# Minibinder edits against a Ktedonobacteria glutaredoxin family protein

The binder covered a patch of helix and neighbouring loop on a glutaredoxin family protein from Ktedonobacteria, where a leucine and a phenylalanine lay among charged side chains, most of them basic. All structures and binding effects described here were predicted by computation, and none was measured in an experiment.

Target sequence: MSDKVTFYTKAGCHLCDDARDMLDDIAAQKSFELTEIDIRKDLTLFEQYRYRIPVVVLNETIVAEGRIDYSDLANAFHI

Starting sequence of the 86-residue minibinder: NKMEKSRRITIDFLIELYKKFKKLGDTEIVNFIKRYYKDLDKLDPHKQLEFAEDILVILEAKGYNSPKLMSYVKKKIQLLIEAVNQ

In silico complex, binder last:
Amino acid sequence: MSDKVTFYTKAGCHLCDDARDMLDDIAAQKSFELTEIDIRKDLTLFEQYRYRIPVVVLNETIVAEGRIDYSDLANAFHI
Amino acid sequence: NKMEKSRRITIDFLIELYKKFKKLGDTEIVNFIKRYYKDLDKLDPHKQLEFAEDILVILEAKGYNSPKLMSYVKKKIQLLIEAVNQ
Repeated sequence: MSDKVTFYTKAGCHLCDDARDMLDDIAAQKSFELTEIDIRKDLTLFEQYRYRIPVVVLNETIVAEGRIDYSDLANAFHI
Repeated sequence: NKMEKSRRITIDFLIELYKKFKKLGDTEIVNFIKRYYKDLDKLDPHKQLEFAEDILVILEAKGYNSPKLMSYVKKKIQLLIEAVNQ
């Protein structure tokens, strides 16, 4: 049973780009499924997340959002 | 100044979108526009430009992509770019 990650983002978000790089680094050490969602494709998601992105959901739990530190994110993955 | 100019452009933009989507009966977009207008005083000019860019993508995703509407929205984005970058 593999870990499932949902990543809420949008184009042009610098913090989101940084978080995506962190997820790439973690993926090199631990396998997970990644679903990347541009919040602008759904108005409900946009209103929910527009001030909070990037948002990282691991196995249905939000583990990081906003300005994310790599060590905090890696700890959530137990690395 | 750039704050006053971008704010004026954004208010005009929101008013025209409100009128259009109220006439079209899309209450989801109408309510979204009203909530953004309520928060406008809290947003700096770069955030106002970011919103205009985001609304273009949102409208396209909901299927509102007529050439006239797209041209209008893109023109407002360009005006905001000019206002914030002076």

The starting design met the target through its second and third helices. From helix 2, E28 rested against target L43, F32 lay across target L43, F46 and E47, and R35 formed a salt bridge with target E47. From helix 3, E50 paired with target K10, while D54 formed salt bridges with target K10 and R40 and touched target F46. Further along, V57 met target R40, I58 sat against target R40, L43 and F46, and A61 met target K41.

Each variant was made from the best design up to that point, called the current lead, and was compared with it.

## I to V at position 58

Changing I to V at position 58 was predicted to boost binding, and the variant became the current lead. Like isoleucine, the valine in helix 3 sat against target R40, L43 and F46, and binder F32 gained a contact with target R50. Valine is also branched and nonpolar but has one carbon fewer, which may have let the helix settle more comfortably on the hydrophobic patch.

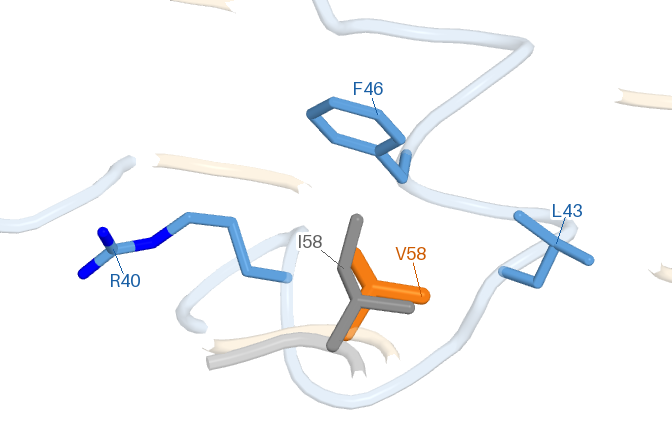
I to V at position 58, with the old side chain in gray, the new one in orange, and target R40, L43 and F46 in blue. Here and below, any dashes link polar atoms that lie close in one sampled model; the description keeps to bonds found in a majority of the models.

## E to R at position 28

With E to R at position 28, predicted binding diminished, so the glutamate stayed. In the current lead this helix 2 residue only grazed target L43, whereas arginine lay against it and made a hydrogen bond to target T44. These added contacts did not explain the poorer result.

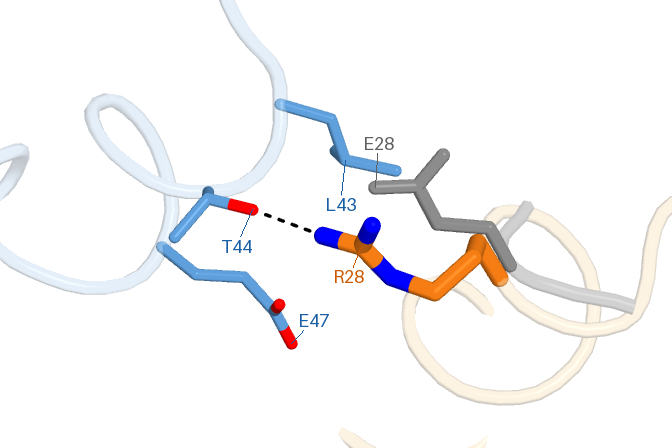
E to R at position 28, shown with target L43, T44 and E47.

## R to N at position 35

The edit of R to N at position 35 was predicted to diminish binding and was dropped. Arginine had reached from helix 2 to lie along target E47 and form a salt bridge with it. Asparagine offered only a hydrogen bond to that glutamate, and a short, neutral amide was probably a poor substitute for a long, positively charged partner.

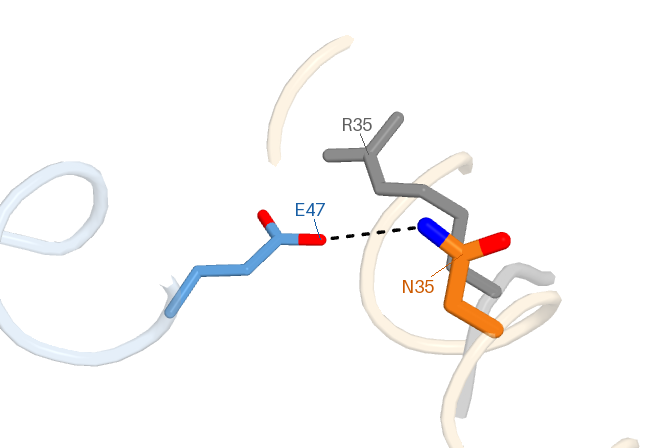
R to N at position 35, shown with target E47.

## D to W at position 54

Predicted binding diminished sharply with D to W at position 54, and the current lead stood. The helix 3 aspartate had fitted against target K10, R40 and F46, forming salt bridges with the lysine and the arginine. With tryptophan, the binder could not be placed reliably on the target. Loss of the negative charge and the bulk of the indole ring were both plausible causes, and this variant did not separate them.

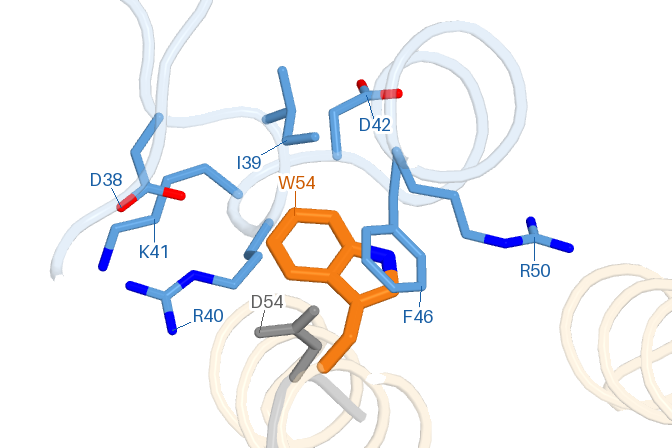
D to W at position 54, with the variant laid onto the earlier design's pose near target residues including R40, K41, F46 and R50.

## L to A at position 59

Changing L to A at position 59 diminished modelled binding, and leucine was retained. Neither residue made a lasting contact with the target from this site in helix 3, so the interface offered no direct explanation. The larger side chain may have supported the binder's own fold next to V58.

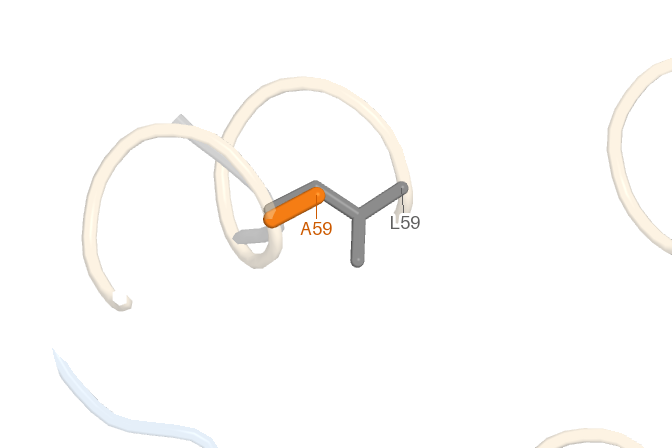
L to A at position 59, with no target residue close enough to be drawn.

## E to K at position 60

The variant with E to K at position 60 was predicted to boost binding and became the current lead, carrying V58 with it. This helix 3 position had no consistent contact with the target before or after, although binder E28 gained a hydrogen bond to target T44. The effect was presumably indirect, perhaps through altered charge interactions along the binder's surface.

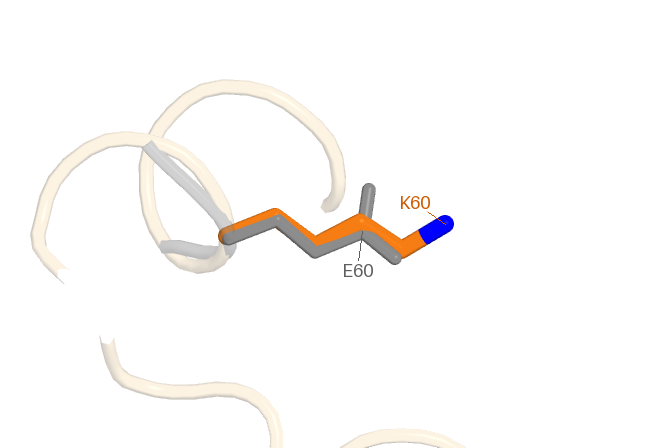
E to K at position 60, with no target residue near enough to appear.

## E to D at position 50

Shortening E to D at position 50 was predicted to diminish binding, and the edit was set aside. The helix 3 glutamate had formed a salt bridge with K10 in a target loop, while aspartate held no steady contact. Since the charge was unchanged, the likely problem was reach: aspartate is shorter by one methylene group.

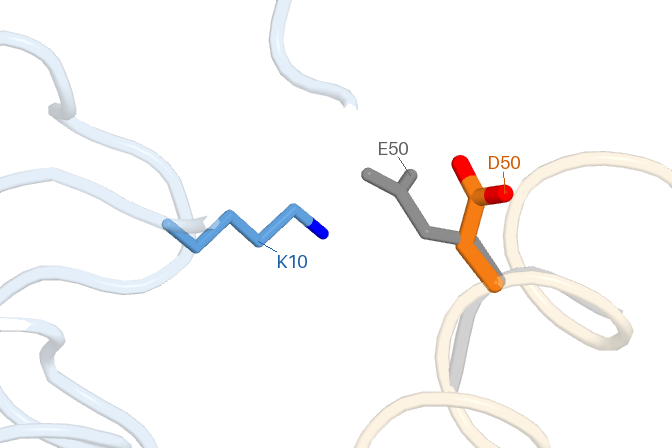
E to D at position 50, shown with target K10.

## F to M at position 32

Changing F to M at position 32 greatly diminished predicted binding, leaving the current lead in place. The phenyl ring on helix 2 had covered target L43, F46 and E47, and the methionine variant had no dependable bound arrangement. Methionine is nonpolar too, so the result suggested that this surface needed the broad, rigid shape of the ring as well as its hydrophobicity.

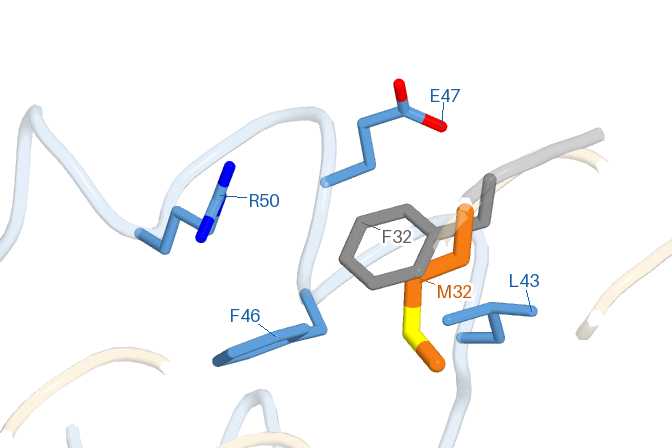
F to M at position 32, with the variant laid onto the earlier design's pose beside target L43, F46, E47 and R50.

## V to I at position 58

Reverting V to I at position 58 was predicted to diminish binding, so valine remained. Isoleucine still met target R40, L43 and F46, but packing was lost elsewhere: between binder R35 and target E47, binder Y36 and target R50, and binder L43 and target Y51. The extra carbon may have shifted the binder enough to loosen other parts of the interface. The preference for valine thus held with either glutamate or lysine at position 60.

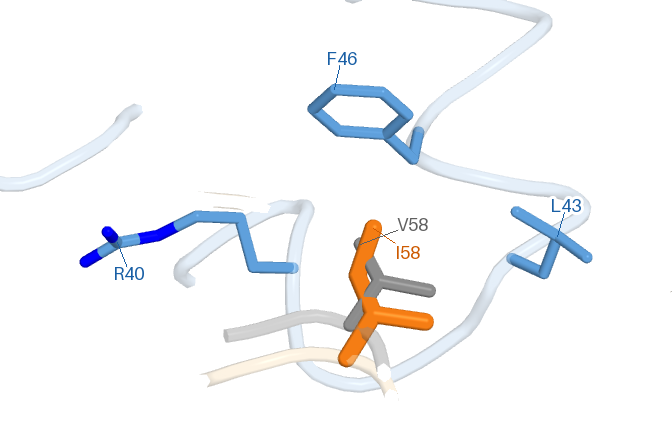
V to I at position 58, shown with target R40, L43 and F46.

## F to W at position 51

With F to W at position 51, computed binding diminished steeply, and the edit was not kept. The helix 3 phenylalanine had only brushed target F46 and R50, and tryptophan made no persistent target contact. Binder D39 gained a salt bridge with target R50, while binder E28 lost its hydrogen bond to target T44. These changes hardly accounted for so large an effect, and the bigger ring may have disturbed the binder's own packing.

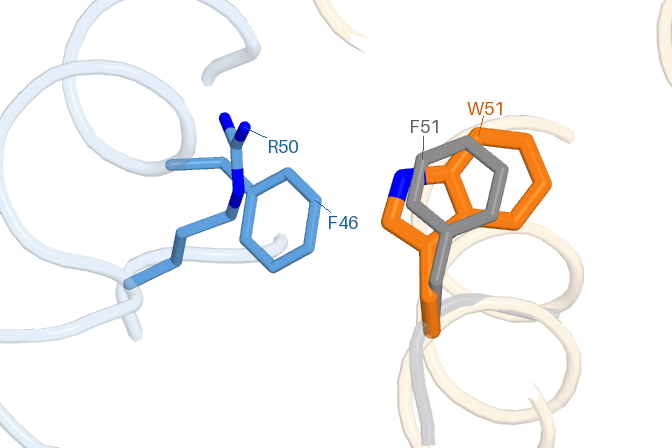
F to W at position 51, shown with target F46 and R50.

## F to Y at position 32

The edit of F to Y at position 32 was predicted to diminish binding severely and was discarded. Phenylalanine had rested on target L43, F46 and E47, but with tyrosine the binder's position became uncertain. The only addition was a hydroxyl group, which may have crowded the site or been buried without a hydrogen-bond partner.

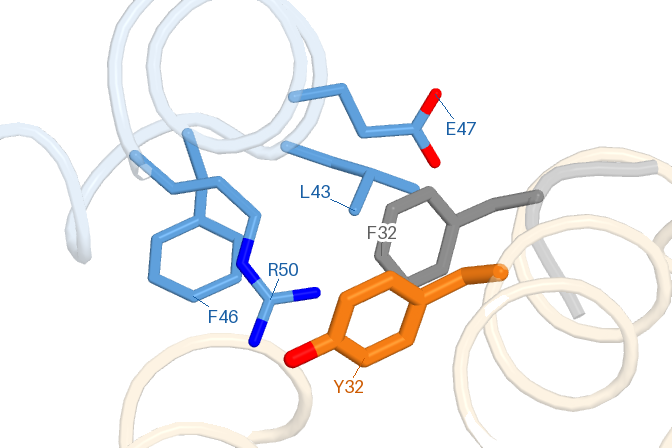
F to Y at position 32, shown with target L43, F46, E47 and R50.

## R to Q at position 35

Changing R to Q at position 35 strongly diminished predicted binding, and arginine stayed. Glutamine kept neither the packing nor the salt bridge with target E47, and binder E28 also lost its contacts with target L43 and T44. Both neutral amides tried here fared worse than arginine, pointing to the value of the charge pair. Asparagine had at least kept a hydrogen bond, which may explain its smaller penalty.

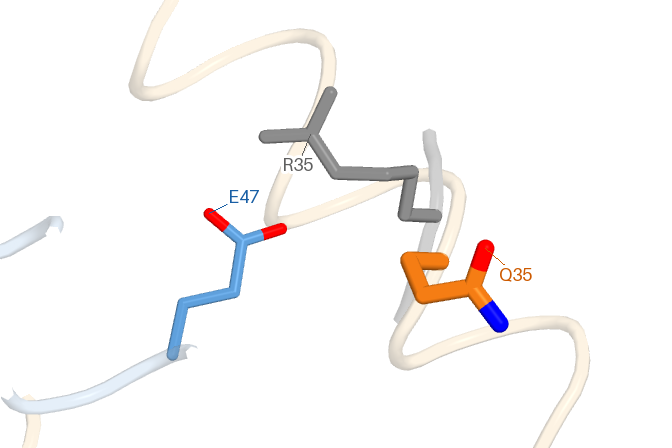
R to Q at position 35, shown with target E47.

## F to S at position 51

Modelled binding diminished greatly with F to S at position 51, so the current lead was unchanged. Of phenylalanine's light contacts with target F46 and R50, serine kept only the latter. Binder E28 lost its hydrogen bond to target T44, binder R35 its packing against target E47, and binder L43 its contact with target Y51. Such scattered losses suggested that the ring helped hold other interface residues in position.

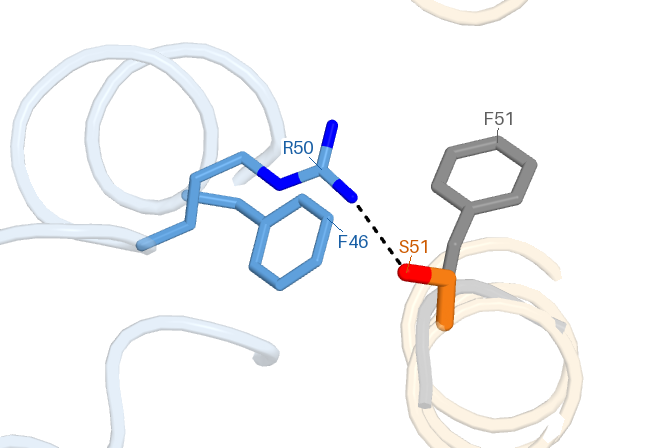
F to S at position 51, shown with target F46 and R50.

## F to Y at position 51

Changing F to Y at position 51 was predicted to diminish binding sharply, and phenylalanine was kept. The original ring had just skimmed target F46 and R50, yet the tyrosine variant gave no trustworthy model of the complex. With larger, smaller and hydroxylated replacements all faring badly, the site appeared to need a nonpolar ring of closely matched size.

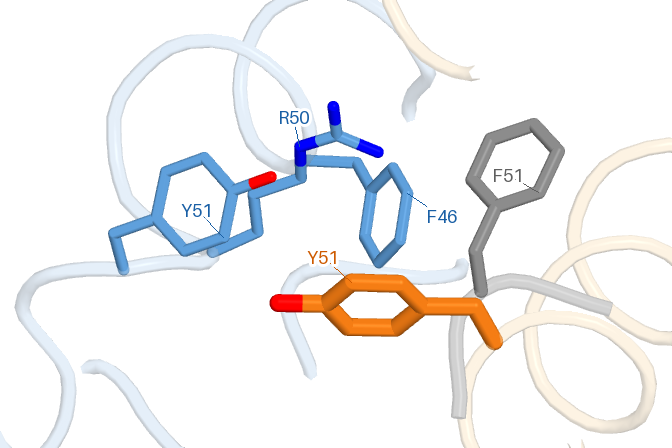
F to Y at position 51 of the binder, shown with target F46, R50 and Y51.

## I to V at position 29

Trimming I to V at position 29 left predicted binding essentially unchanged, and the edit was not carried forward. Both side chains made only glancing contact with target L43 from helix 2. Removing a carbon had mattered at position 58, but seemed to count for little at this more peripheral site.

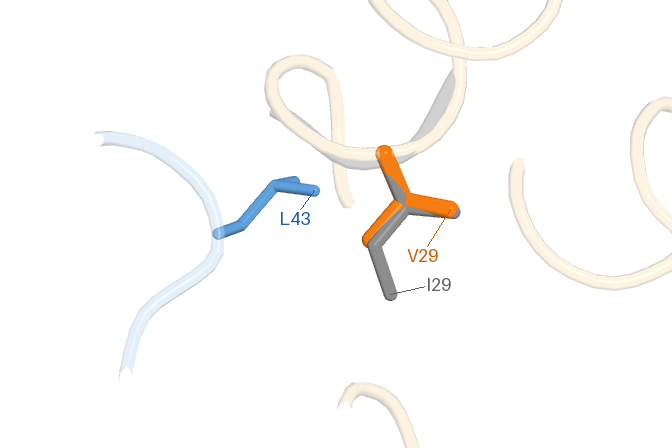
I to V at position 29, shown with target L43.

## K to R at position 62

The edit of K to R at position 62 was predicted to boost binding, and it joined V58 and K60 in the current lead. Lysine and arginine alike only grazed target L43 from helix 3, and binder E28 lost its packing against target L43 and its hydrogen bond to target T44. The contacts did not explain the gain, though they suggested that those made by E28 were dispensable.

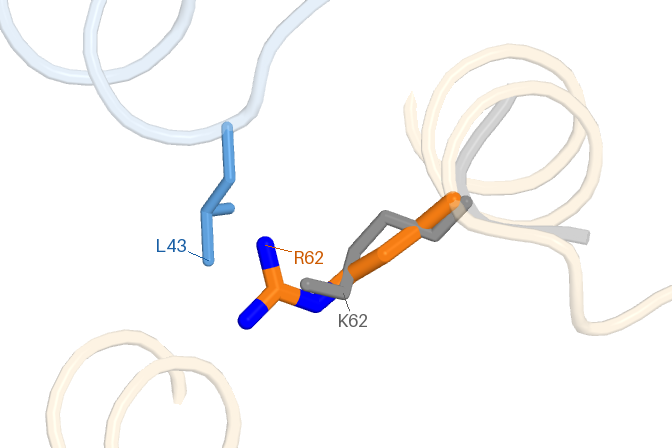
K to R at position 62, shown with target L43.

## A to P at position 61

With A to P at position 61, predicted binding diminished drastically, and alanine was retained. It had sat against target K41, whereas the proline variant could not be positioned with confidence. Proline lacks the backbone amide hydrogen used in helical hydrogen bonding, so it probably distorted helix 3 close to the interface residues V57 and V58.

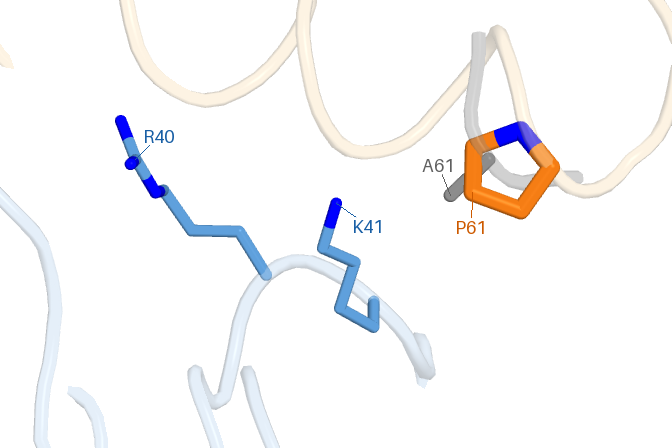
A to P at position 61, shown with target R40 and K41.

## F to Y at position 32, alongside R62

Repeated on the current lead that carried R62, F to Y at position 32 was again predicted to diminish binding severely and was dropped. Phenylalanine's fit against target L43, F46 and E47 once more gave way to an uncertain placement. The recurrence supported the inference that the site had little tolerance for the hydroxyl group.

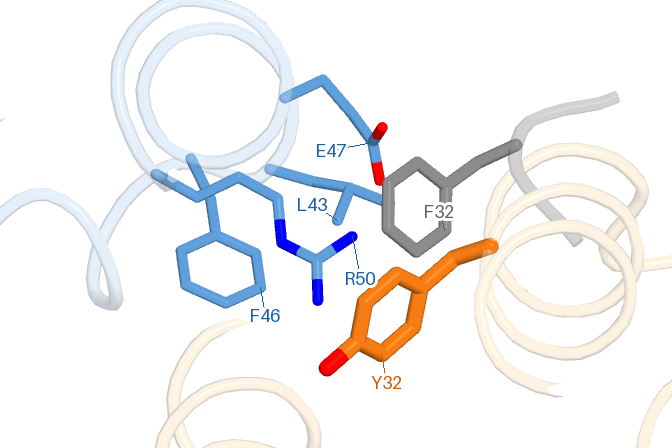
F to Y at position 32, drawn beside target L43, F46, E47 and R50.

## V to T at position 58

Changing V to T at position 58 greatly diminished computed binding, so valine stayed. It had nestled against target R40, L43 and F46, while threonine maintained no contact with the target. The two are similar in shape, but threonine has a hydroxyl in place of a methyl group, which was probably costly to bury against leucine and phenylalanine. Together with the isoleucine results, this suggested that both size and polarity mattered here.

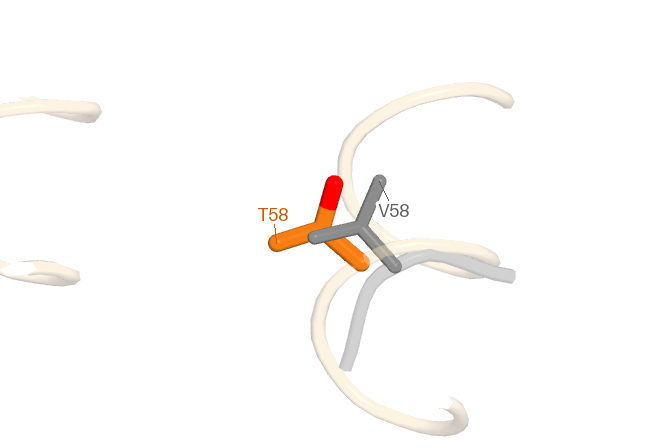
V to T at position 58, with the old binder laid onto the new pose and no target residue close enough to be drawn.

## The final design

The best design combined I to V at position 58, E to K at position 60 and K to R at position 62, all in helix 3. It was predicted to bind far better than the starting design, and its interface was modelled with confidence.

Final sequence: NKMEKSRRITIDFLIELYKKFKKLGDTEIVNFIKRYYKDLDKLDPHKQLEFAEDILVVLKARGYNSPKLMSYVKKKIQLLIEAVNQ

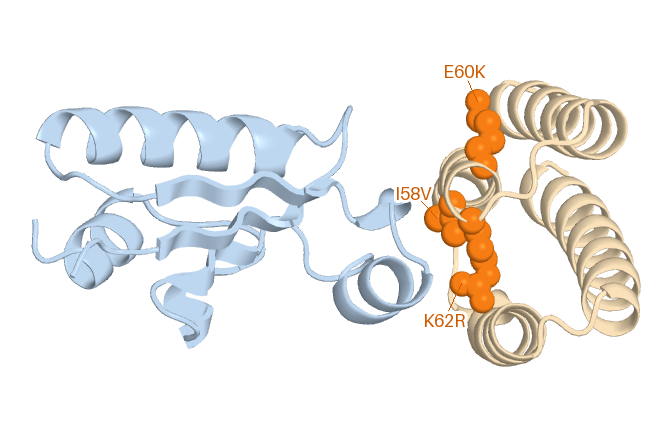
The whole final complex, with the target in pale blue, the binder in pale orange and the side chains that differ from the start as orange spheres.

## What the target favored in a binder

The predictions favored closely fitted nonpolar side chains over target L43 and F46, namely phenylalanine at binder position 32 and valine at 58. Around them, they favored complementary charges with enough reach: arginine at 35 for target E47, glutamate at 50 for target K10, and aspartate at 54 for target K10 and R40. Binder Y36, L43, V57 and A61 completed the final interface against target R50, Y51, R40 and K41 respectively, although of these only A61 was edited.

Positions with little or no target contact also mattered. The predictions preferred phenylalanine at binder position 51, leucine at 59, lysine at 60 and arginine at 62, as well as glutamate over arginine at 28, while isoleucine and valine served about equally at 29.

The edits most worth avoiding, by predicted binding, were methionine or tyrosine at 32, glutamine at 35, any tested replacement at 51, tryptophan at 54, threonine at 58 and proline at 61. Even a single hydroxyl at binder position 32, 51 or 58 carried a large predicted cost.